The target is the Cupin 2 conserved barrel domain protein from Frankiaceae.

Target sequence: MAATFTDTNELGWEEVPDAWRGKSAEGEPGVRFKRFQTGSPIVPLAMLVEYEPGHHEREHSHPESEFFFMLEGEMRVLDQSVVPGTLVFLAARSSYSIMTGTAGARFLRLQHAS

Starting antibody Fv, numbered sequentially along each chain: VH: QVQLQQSDAELVKPGASVKISCKASGYDLNNDFIHWVKQKPEQGLEWIGYIFPGDDYTKYNEKFKGKATLTADKSSSTAYMQLNSLTSEDSAVYFCKMGQQNYWGQGTTLTVSS VL: DIVMTQSQKFMSTSLGNRVSVTCKASQNVRDRLAWFQQKPGQSPKTLIYSASRRASGVPDRFTGSGSGTDFTLTINNVQSEDLAEYFCQQSRSSPETFGGGTKLEIK

Here is the predicted structure of the unmutated complex.
């Protein structure tokens, strides 16, 4: 397969299930996504993620490494300000937290498949 | 193009079970939710629940726990809804719907004979 | 459960007119509101998602507005093919819930 093209503007959003957010998320600001690339050993998982204003994601880690490319809004990752155009790399198994301000945040998330 | 093809109408007796299928084509089922919706003319639309076939995650409307069971077969790109212990209140049209795509299945009419 | 209320069960209008279908949520659903069109004997069709985003292939005479608890679907220049029932749905909180529907008649 040579190339695939996905117009993410043609996709709708889905709410991230509470169970994937640690179940303490009820009543919290929401998280929604558009998922358009299923991960495999040689292809990263790809999705757009949008946090509502005031979102706070408690410290957690993933076995995979990740990139966030910031598209819109503002958030803090490990107390660093992340604004549009910022590329964040999170090493496999590193711990981090996320906080958004009044603007919320939208970013591309790529996760290296295990 | 994305399509959802549902199984044919069913006429069944009270107390029986039925399994309605929803086959997706033109889209990777692992990247989206499949929602199920019940429609009775006088009662409008009710959300039954969804399944995320990528990891078999399900969420049910409490009203349908024990009545409906959602499953998926990723190799055939098909989602299923089983309805148990049927009564006349289960007579309805049932739809499947993709979460991110703007497509609904054509509907499956279930008639529970009196 | 979040109750979605469409206070107008029936609406009647003439070709070319502008109509507004309203939907009220019992709790803040932010912009997680969709509008669906269902013609007699057919499956629903998504018109609007995220309160105001038009789905692909939907004519621009359909617009959605509002956020939080009060939402409106506006149909400008009503056409004969707009004879249908219109439903809102919130997806902010589980269970997802639908409004009771508004049937649009064209005289």

All structures and outcomes here are computed predictions and would need to be checked by experiment.

Trial 1 makes the changes VH D28T + VL S50Q + VL S56Q and comes out far behind the starting design in the prediction. The original VL S50 and S56 hydrogen-bond to target R32 and E10, respectively, while VH D28 only grazes target T38. Longer glutamines may not fit where the serines do, but the variant cannot be placed reliably on the target, so the cause is uncertain.

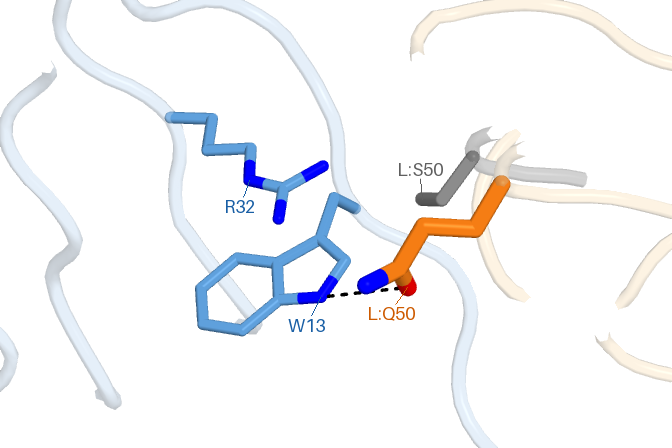
VL S50Q is shown near target W13 and R32, with the old side chain in gray, the new one in orange and target residues in blue. Each close-up shows one of several predicted models, with close polar atoms joined by dashes; the description keeps to bonds found in a majority of the models.

Trial 2, VH N31S + VL Y49I + VL S50L, also falls far behind the start. VH N31 lies against target R35 and F36 and hydrogen-bonds to T38, VL Y49 rests on target G12, and VL S50 bonds to target R32. A leucine side chain cannot make that last bond, but with no dependable model of the new complex, no single change can be blamed.

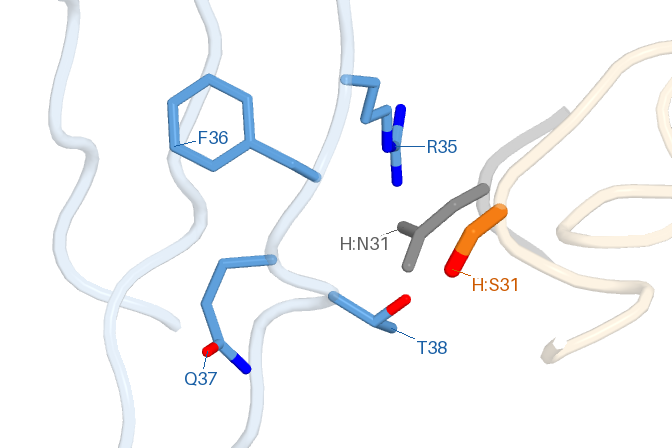
VH N31S is overlaid on the earlier design's pose beside target R35, F36, Q37 and T38.

Trial 3 tests VH F33V alone, which comes out ahead in the prediction. In CDR-H1, the phenylalanine contacts target E14, P17 and F33, whereas valine touches only E14. VH F52 now leaves target R35 for P17 and F33, VH D55 meets target W20, and VH D32 no longer sits close to the like-charged target E14. A smaller side chain seems to let its neighbors settle more favorably. This design becomes the running best.

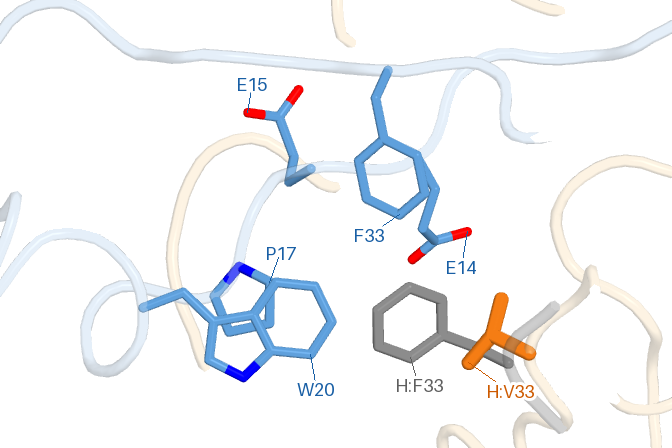
VH F33V is shown with target E14, E15, P17, W20 and F33.

In trial 4, VH N31L + VH Y50K + VL Y49E moves ahead of the running best. VH L31 gives up asparagine's hydrogen bonds but lies along target R35 through T38, with a backbone hydrogen bond to R35. In CDR-H2, VH K50 replaces a scarcely engaged tyrosine and forms a salt bridge with target E14. Framework residue VL E49 loses most contact with target G12 and a bond to the N9 backbone, which VL R53 takes over. Broader packing and the new charge pair could both contribute, and all three changes are carried forward.

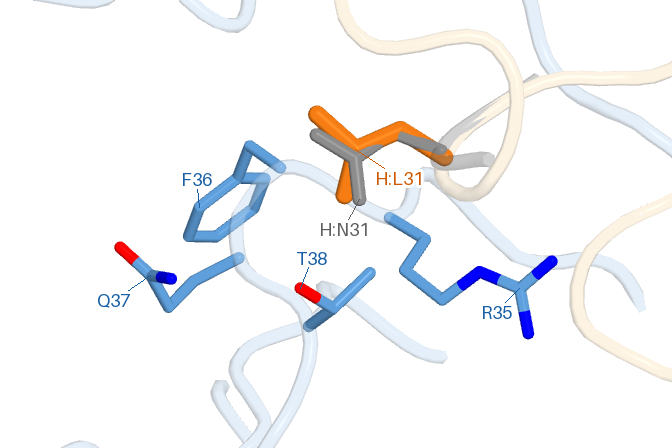
VH N31L appears alongside target R35, F36, Q37 and T38.

Trial 5 introduces VH F52W + VL R32K + VL S56E, and the prediction puts it far behind. VH W52 loses contact with target W20. VL K32 keeps the salt bridges to target E15 and E52 but packs less widely than arginine. VL E56 replaces a hydrogen bond to target E10 with a negative charge beside that acid. Repulsion is a plausible cause, though lost packing may matter too.

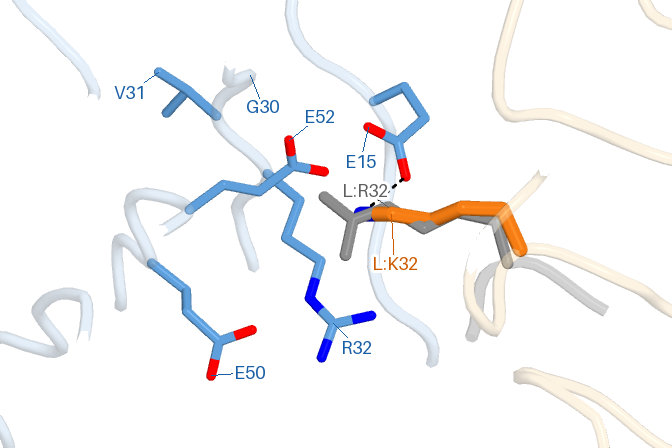
VL R32K is shown among target residues including E15, R32 and E52.

Trial 6, the single change VH Q100R, comes out behind. In CDR-H3, glutamine hydrogen-bonds to the target backbone at G12 and R35 and leans on K34. Arginine keeps both bonds but contacts target L11 instead of K34. Like charges also draw together elsewhere, VL D31 with target E52 and VL R53 with target K34. A neutral side chain may be better suited beside the target's basic K34 and R35.

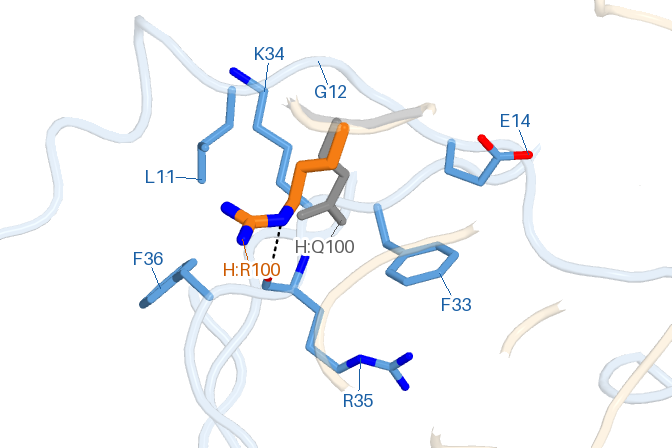
VH Q100R is drawn with nearby target residues including L11, G12, K34 and R35.

Trial 7 combines VH L31E + VH Q100R + VH Q101K and lands far behind the running best. VH E31 only skims the target stretch that leucine covers, and VH N30 loses its backbone bond to target R35. VH R100 again leaves target K34, while VH K101 gains contact with target L11. The deficit exceeds that of VH Q100R alone, perhaps through the lost leucine packing, although the lysine's effect is not separated out.

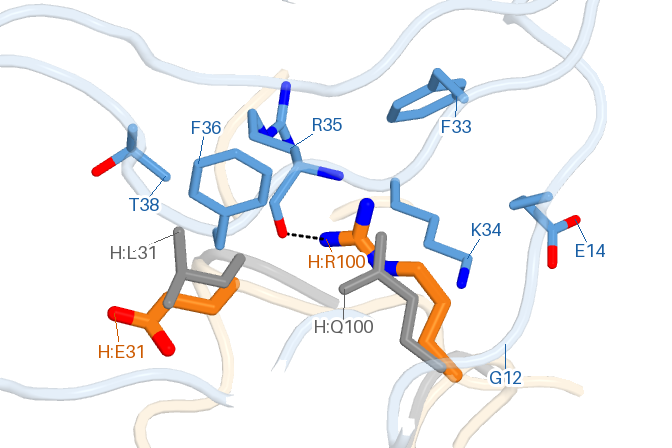
VH Q100R and VH L31E are shown with target residues including G12, K34, R35, F36 and T38.

With VH V33W, trial 8 comes out far behind in the prediction. Tryptophan reaches target P17 and W20 as well as E14, but VH F52 shifts from target P17 and F33 back to R35, and VH D32 again approaches target E14. VH N30 also loses its bond to target R35. This largely reverses the rearrangement of trial 3, suggesting that a bulky residue here gains contacts at its neighbors' expense.

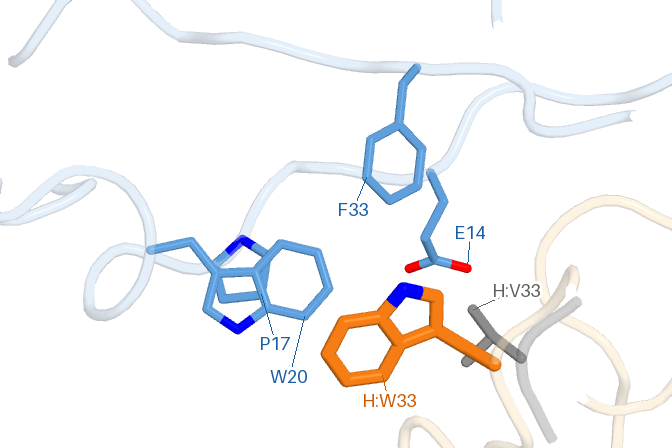
VH V33W appears with target E14, P17, W20 and F33.

Trial 9 makes the change VH D28E and finishes about level with the running best. The longer acid in CDR-H1 turns a glancing contact with target T38 into a hydrogen bond. Such a bond may offer little over the bonds both groups can make with water. The change is not kept.

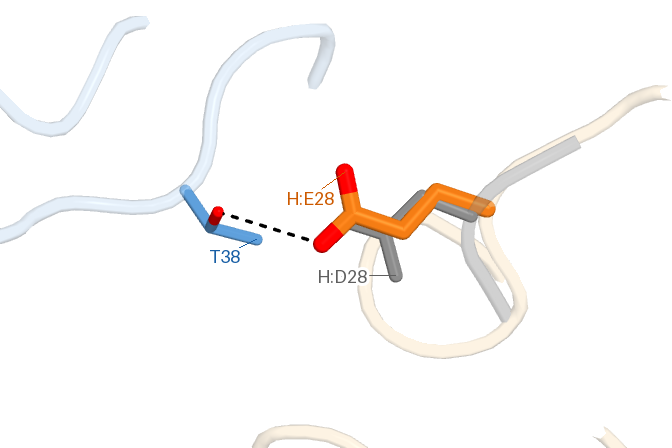
VH D28E is shown beside target T38.

In trial 10, VH N30R + VH D55N + VL E49T falls behind. VH R30 touches target T38 but lacks the backbone bond to R35. VH N55 loses aspartate's salt bridge with target R35 and most of its contact with W20, while VL T49 gives up only a faint contact with target G12. Losing two links to target R35 is a reasonable explanation.

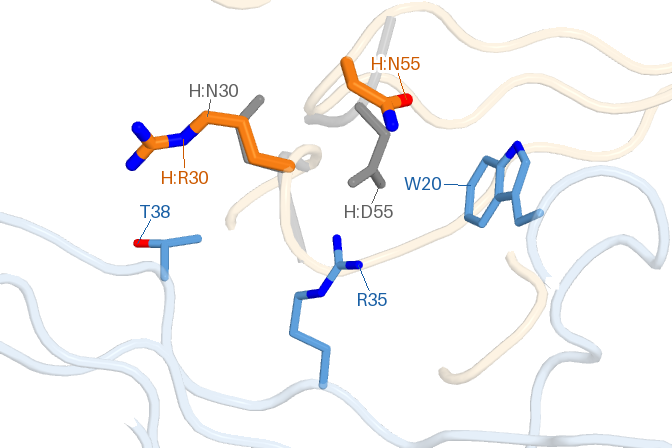
VH N30R and VH D55N are drawn with target W20, R35 and T38.

Trial 11 brings in VH N30Q + VL R30K + VL S56R and comes out ahead in the prediction. VH Q30 preserves the backbone bond to target R35. In CDR-L1, VL K30 forms salt bridges with target E28 and E52, where arginine pairs only with E52. In CDR-L2, VL R56 turns a hydrogen bond with target E10 into a salt bridge. Elsewhere, VH Y57 and K59 gain polar contacts with target D18, while some packing on target A19 and W20 is lost. Better pairing with the target's acids probably helps, and the three changes together define the new running best.

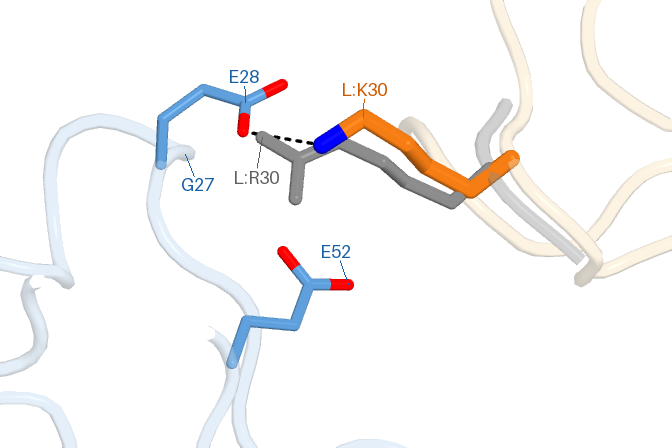
VL R30K is shown with target G27, E28 and E52.

Trial 12, VH D28E + VH L31F + VH G99M, ends up far behind this new running best. VH E28 makes no lasting contact, and VH F31 keeps target F36 through T38 but loses both packing and a backbone bond at R35. VH M99 puts a side chain against target E14 where glycine has none, and the polar links to target D18 disappear. Since VH D28E makes little difference in trial 9, added bulk at the other two positions is the likelier cause.

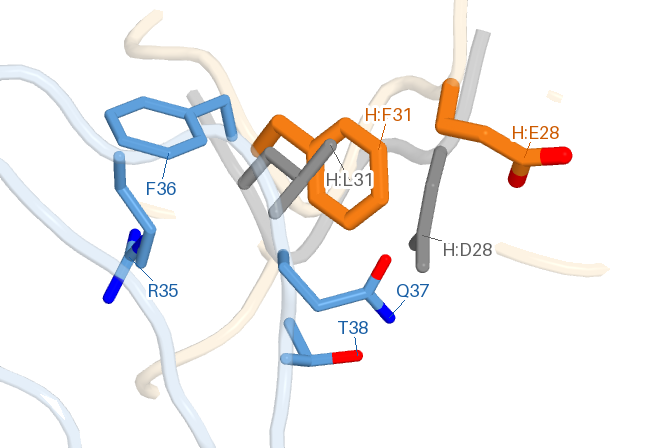
VH L31F and VH D28E appear beside target R35, F36, Q37 and T38.

Trial 13 tests VH F52M, which roughly ties with the running best. Methionine keeps the CDR-H2 contacts with target P17 and F33 and adds W20, while VH Y57 loses its hydrogen bond to target D18. A flexible hydrophobic side chain can apparently stand in for the ring. The running best retains phenylalanine.

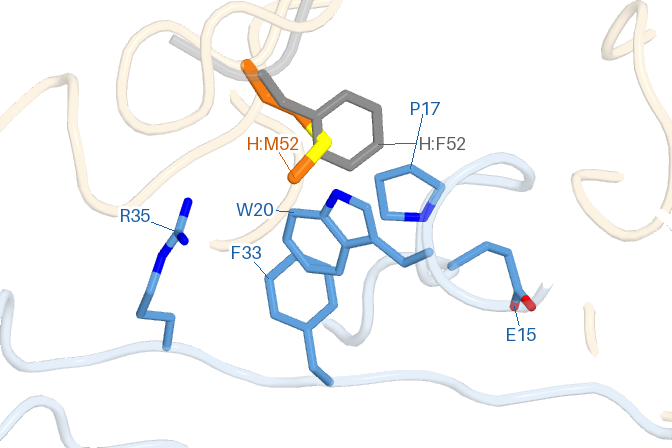
VH F52M is shown with target E15, P17, W20, F33 and R35.

For trial 14, the change is VL R32Y, and the design comes out behind. This CDR-L1 arginine forms salt bridges with target E15 and E52, despite lying near the target's own R32. Tyrosine packs against all three and hydrogen-bonds to E52, but carries no charge. The two salt bridges appear to be worth more than relief from the nearby positive charge.

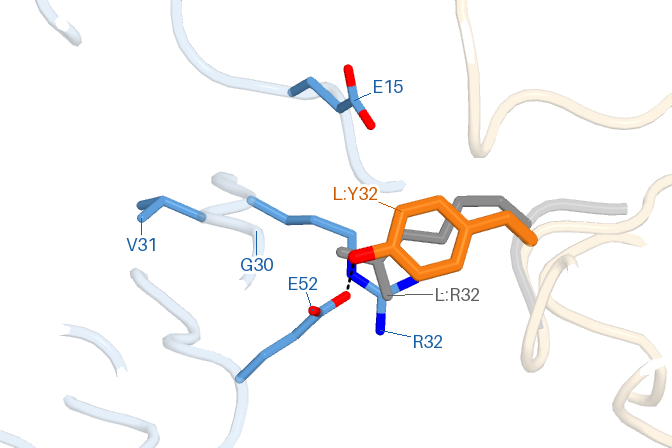
VL R32Y is drawn among target residues including E15, R32 and E52.

Trial 15 makes VL R32V at the same position and drops far behind the running best. Valine touches only target E15 and forms neither salt bridge. VH L31 also loses its backbone bond to target R35, and the polar links to target D18 go. Compared with tyrosine, valine lacks reach and a polar group as well as the charge, which may explain the larger setback.

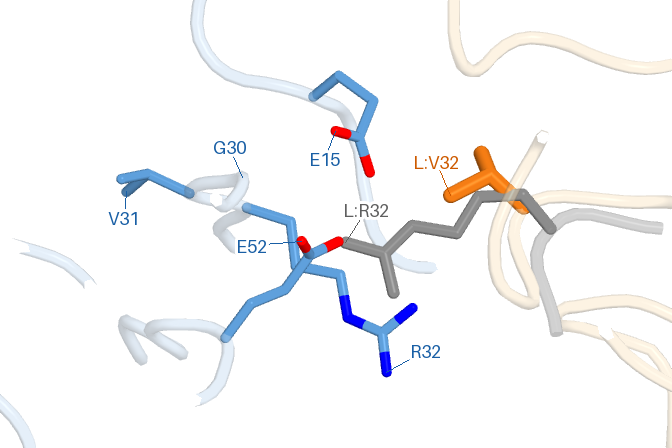
VL R32V is shown with target E15, G30, V31, R32 and E52.

In trial 16, the prediction places VH L31D + VH V33W + VH K50Y far behind. VH D31 hydrogen-bonds to target T38 but packs only against Q37. VH W33 spreads over target E14, W20, F33 and R35, and VH F52 again leaves target P17 and F33. VH Y50 makes little contact, though by this stage neither does the lysine it replaces. Trial 8 makes tryptophan a strong suspect, and removing the leucine may add to the cost.

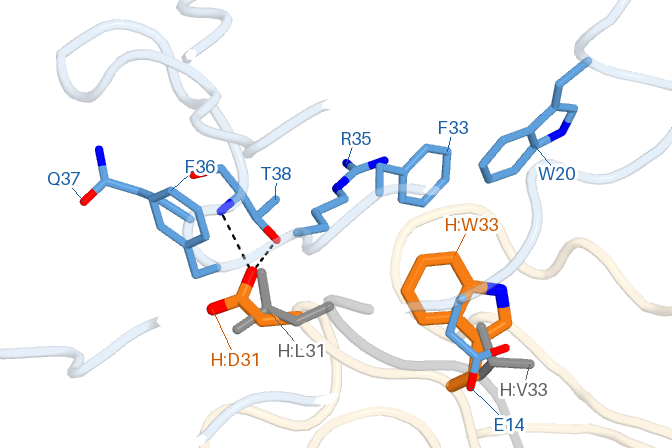
VH L31D and VH V33W appear with target residues including E14, W20, R35, Q37 and T38.

Trial 17 applies VL D31T + VL S50P + VL R92S and comes out far behind. VL T31 loses the salt bridge to target R32, and VL S92 in CDR-L3 loses those to target E28 and E52. VL P50, like the serine before it, hardly meets the target, although proline could alter its loop. The polar links to target D18 also vanish. The lost charge pairs offer the simplest explanation.

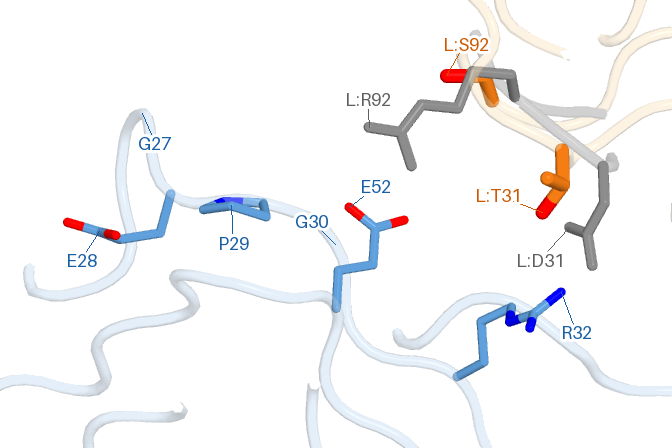
VL R92S and VL D31T are shown with target residues including E28, R32 and E52.

The overall best is the design from trial 11, which carries VH N30Q + VH N31L + VH F33V + VH Y50K + VL R30K + VL Y49E + VL S56R. It comes out far ahead of the start in the prediction, and its interface is modelled with confidence.

Final sequence: VH: QVQLQQSDAELVKPGASVKISCKASGYDLQLDVIHWVKQKPEQGLEWIGKIFPGDDYTKYNEKFKGKATLTADKSSSTAYMQLNSLTSEDSAVYFCKMGQQNYWGQGTTLTVSS VL: DIVMTQSQKFMSTSLGNRVSVTCKASQNVKDRLAWFQQKPGQSPKTLIESASRRARGVPDRFTGSGSGTDFTLTINNVQSEDLAEYFCQQSRSSPETFGGGTKLEIK

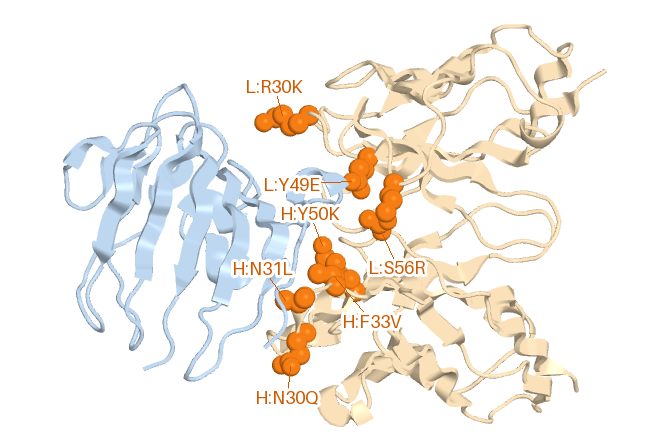
The whole final complex shows the target in pale blue and the binder in pale orange, with side chains that differ from the start as orange spheres.

Against this target, the predictions favor a VL surface of complementary charges: K30, R32 and R92 around target E15, E28 and E52, VL R56 opposite target E10, and VL D31 opposite target R32. The evidence is clearest for arginine at VL 32, where both single replacements fall behind. The other positions are tested only in combinations.

On VH, the predictions favor fit over bulk. Position 33 does best with the small valine, apparently letting a hydrophobic residue at VH 52, phenylalanine or methionine, lie on target P17 and F33. Neutral glutamine is preferred to arginine at VH 100. Leucine at VH 31 covers target R35 through T38, though its benefit is never isolated. The modelled interface also pairs VH H35 with target E14, VH D55 with target R35, and VH Y57 and K59 with target D18.

The predictions argue against large aromatics at VH 33 and uncharged residues at VL 32 and, less directly, against acids at VH 31 or VL 56 and the removal of established salt bridges. An added contact is not enough by itself, so each change is best judged together with what its neighbors gain or lose.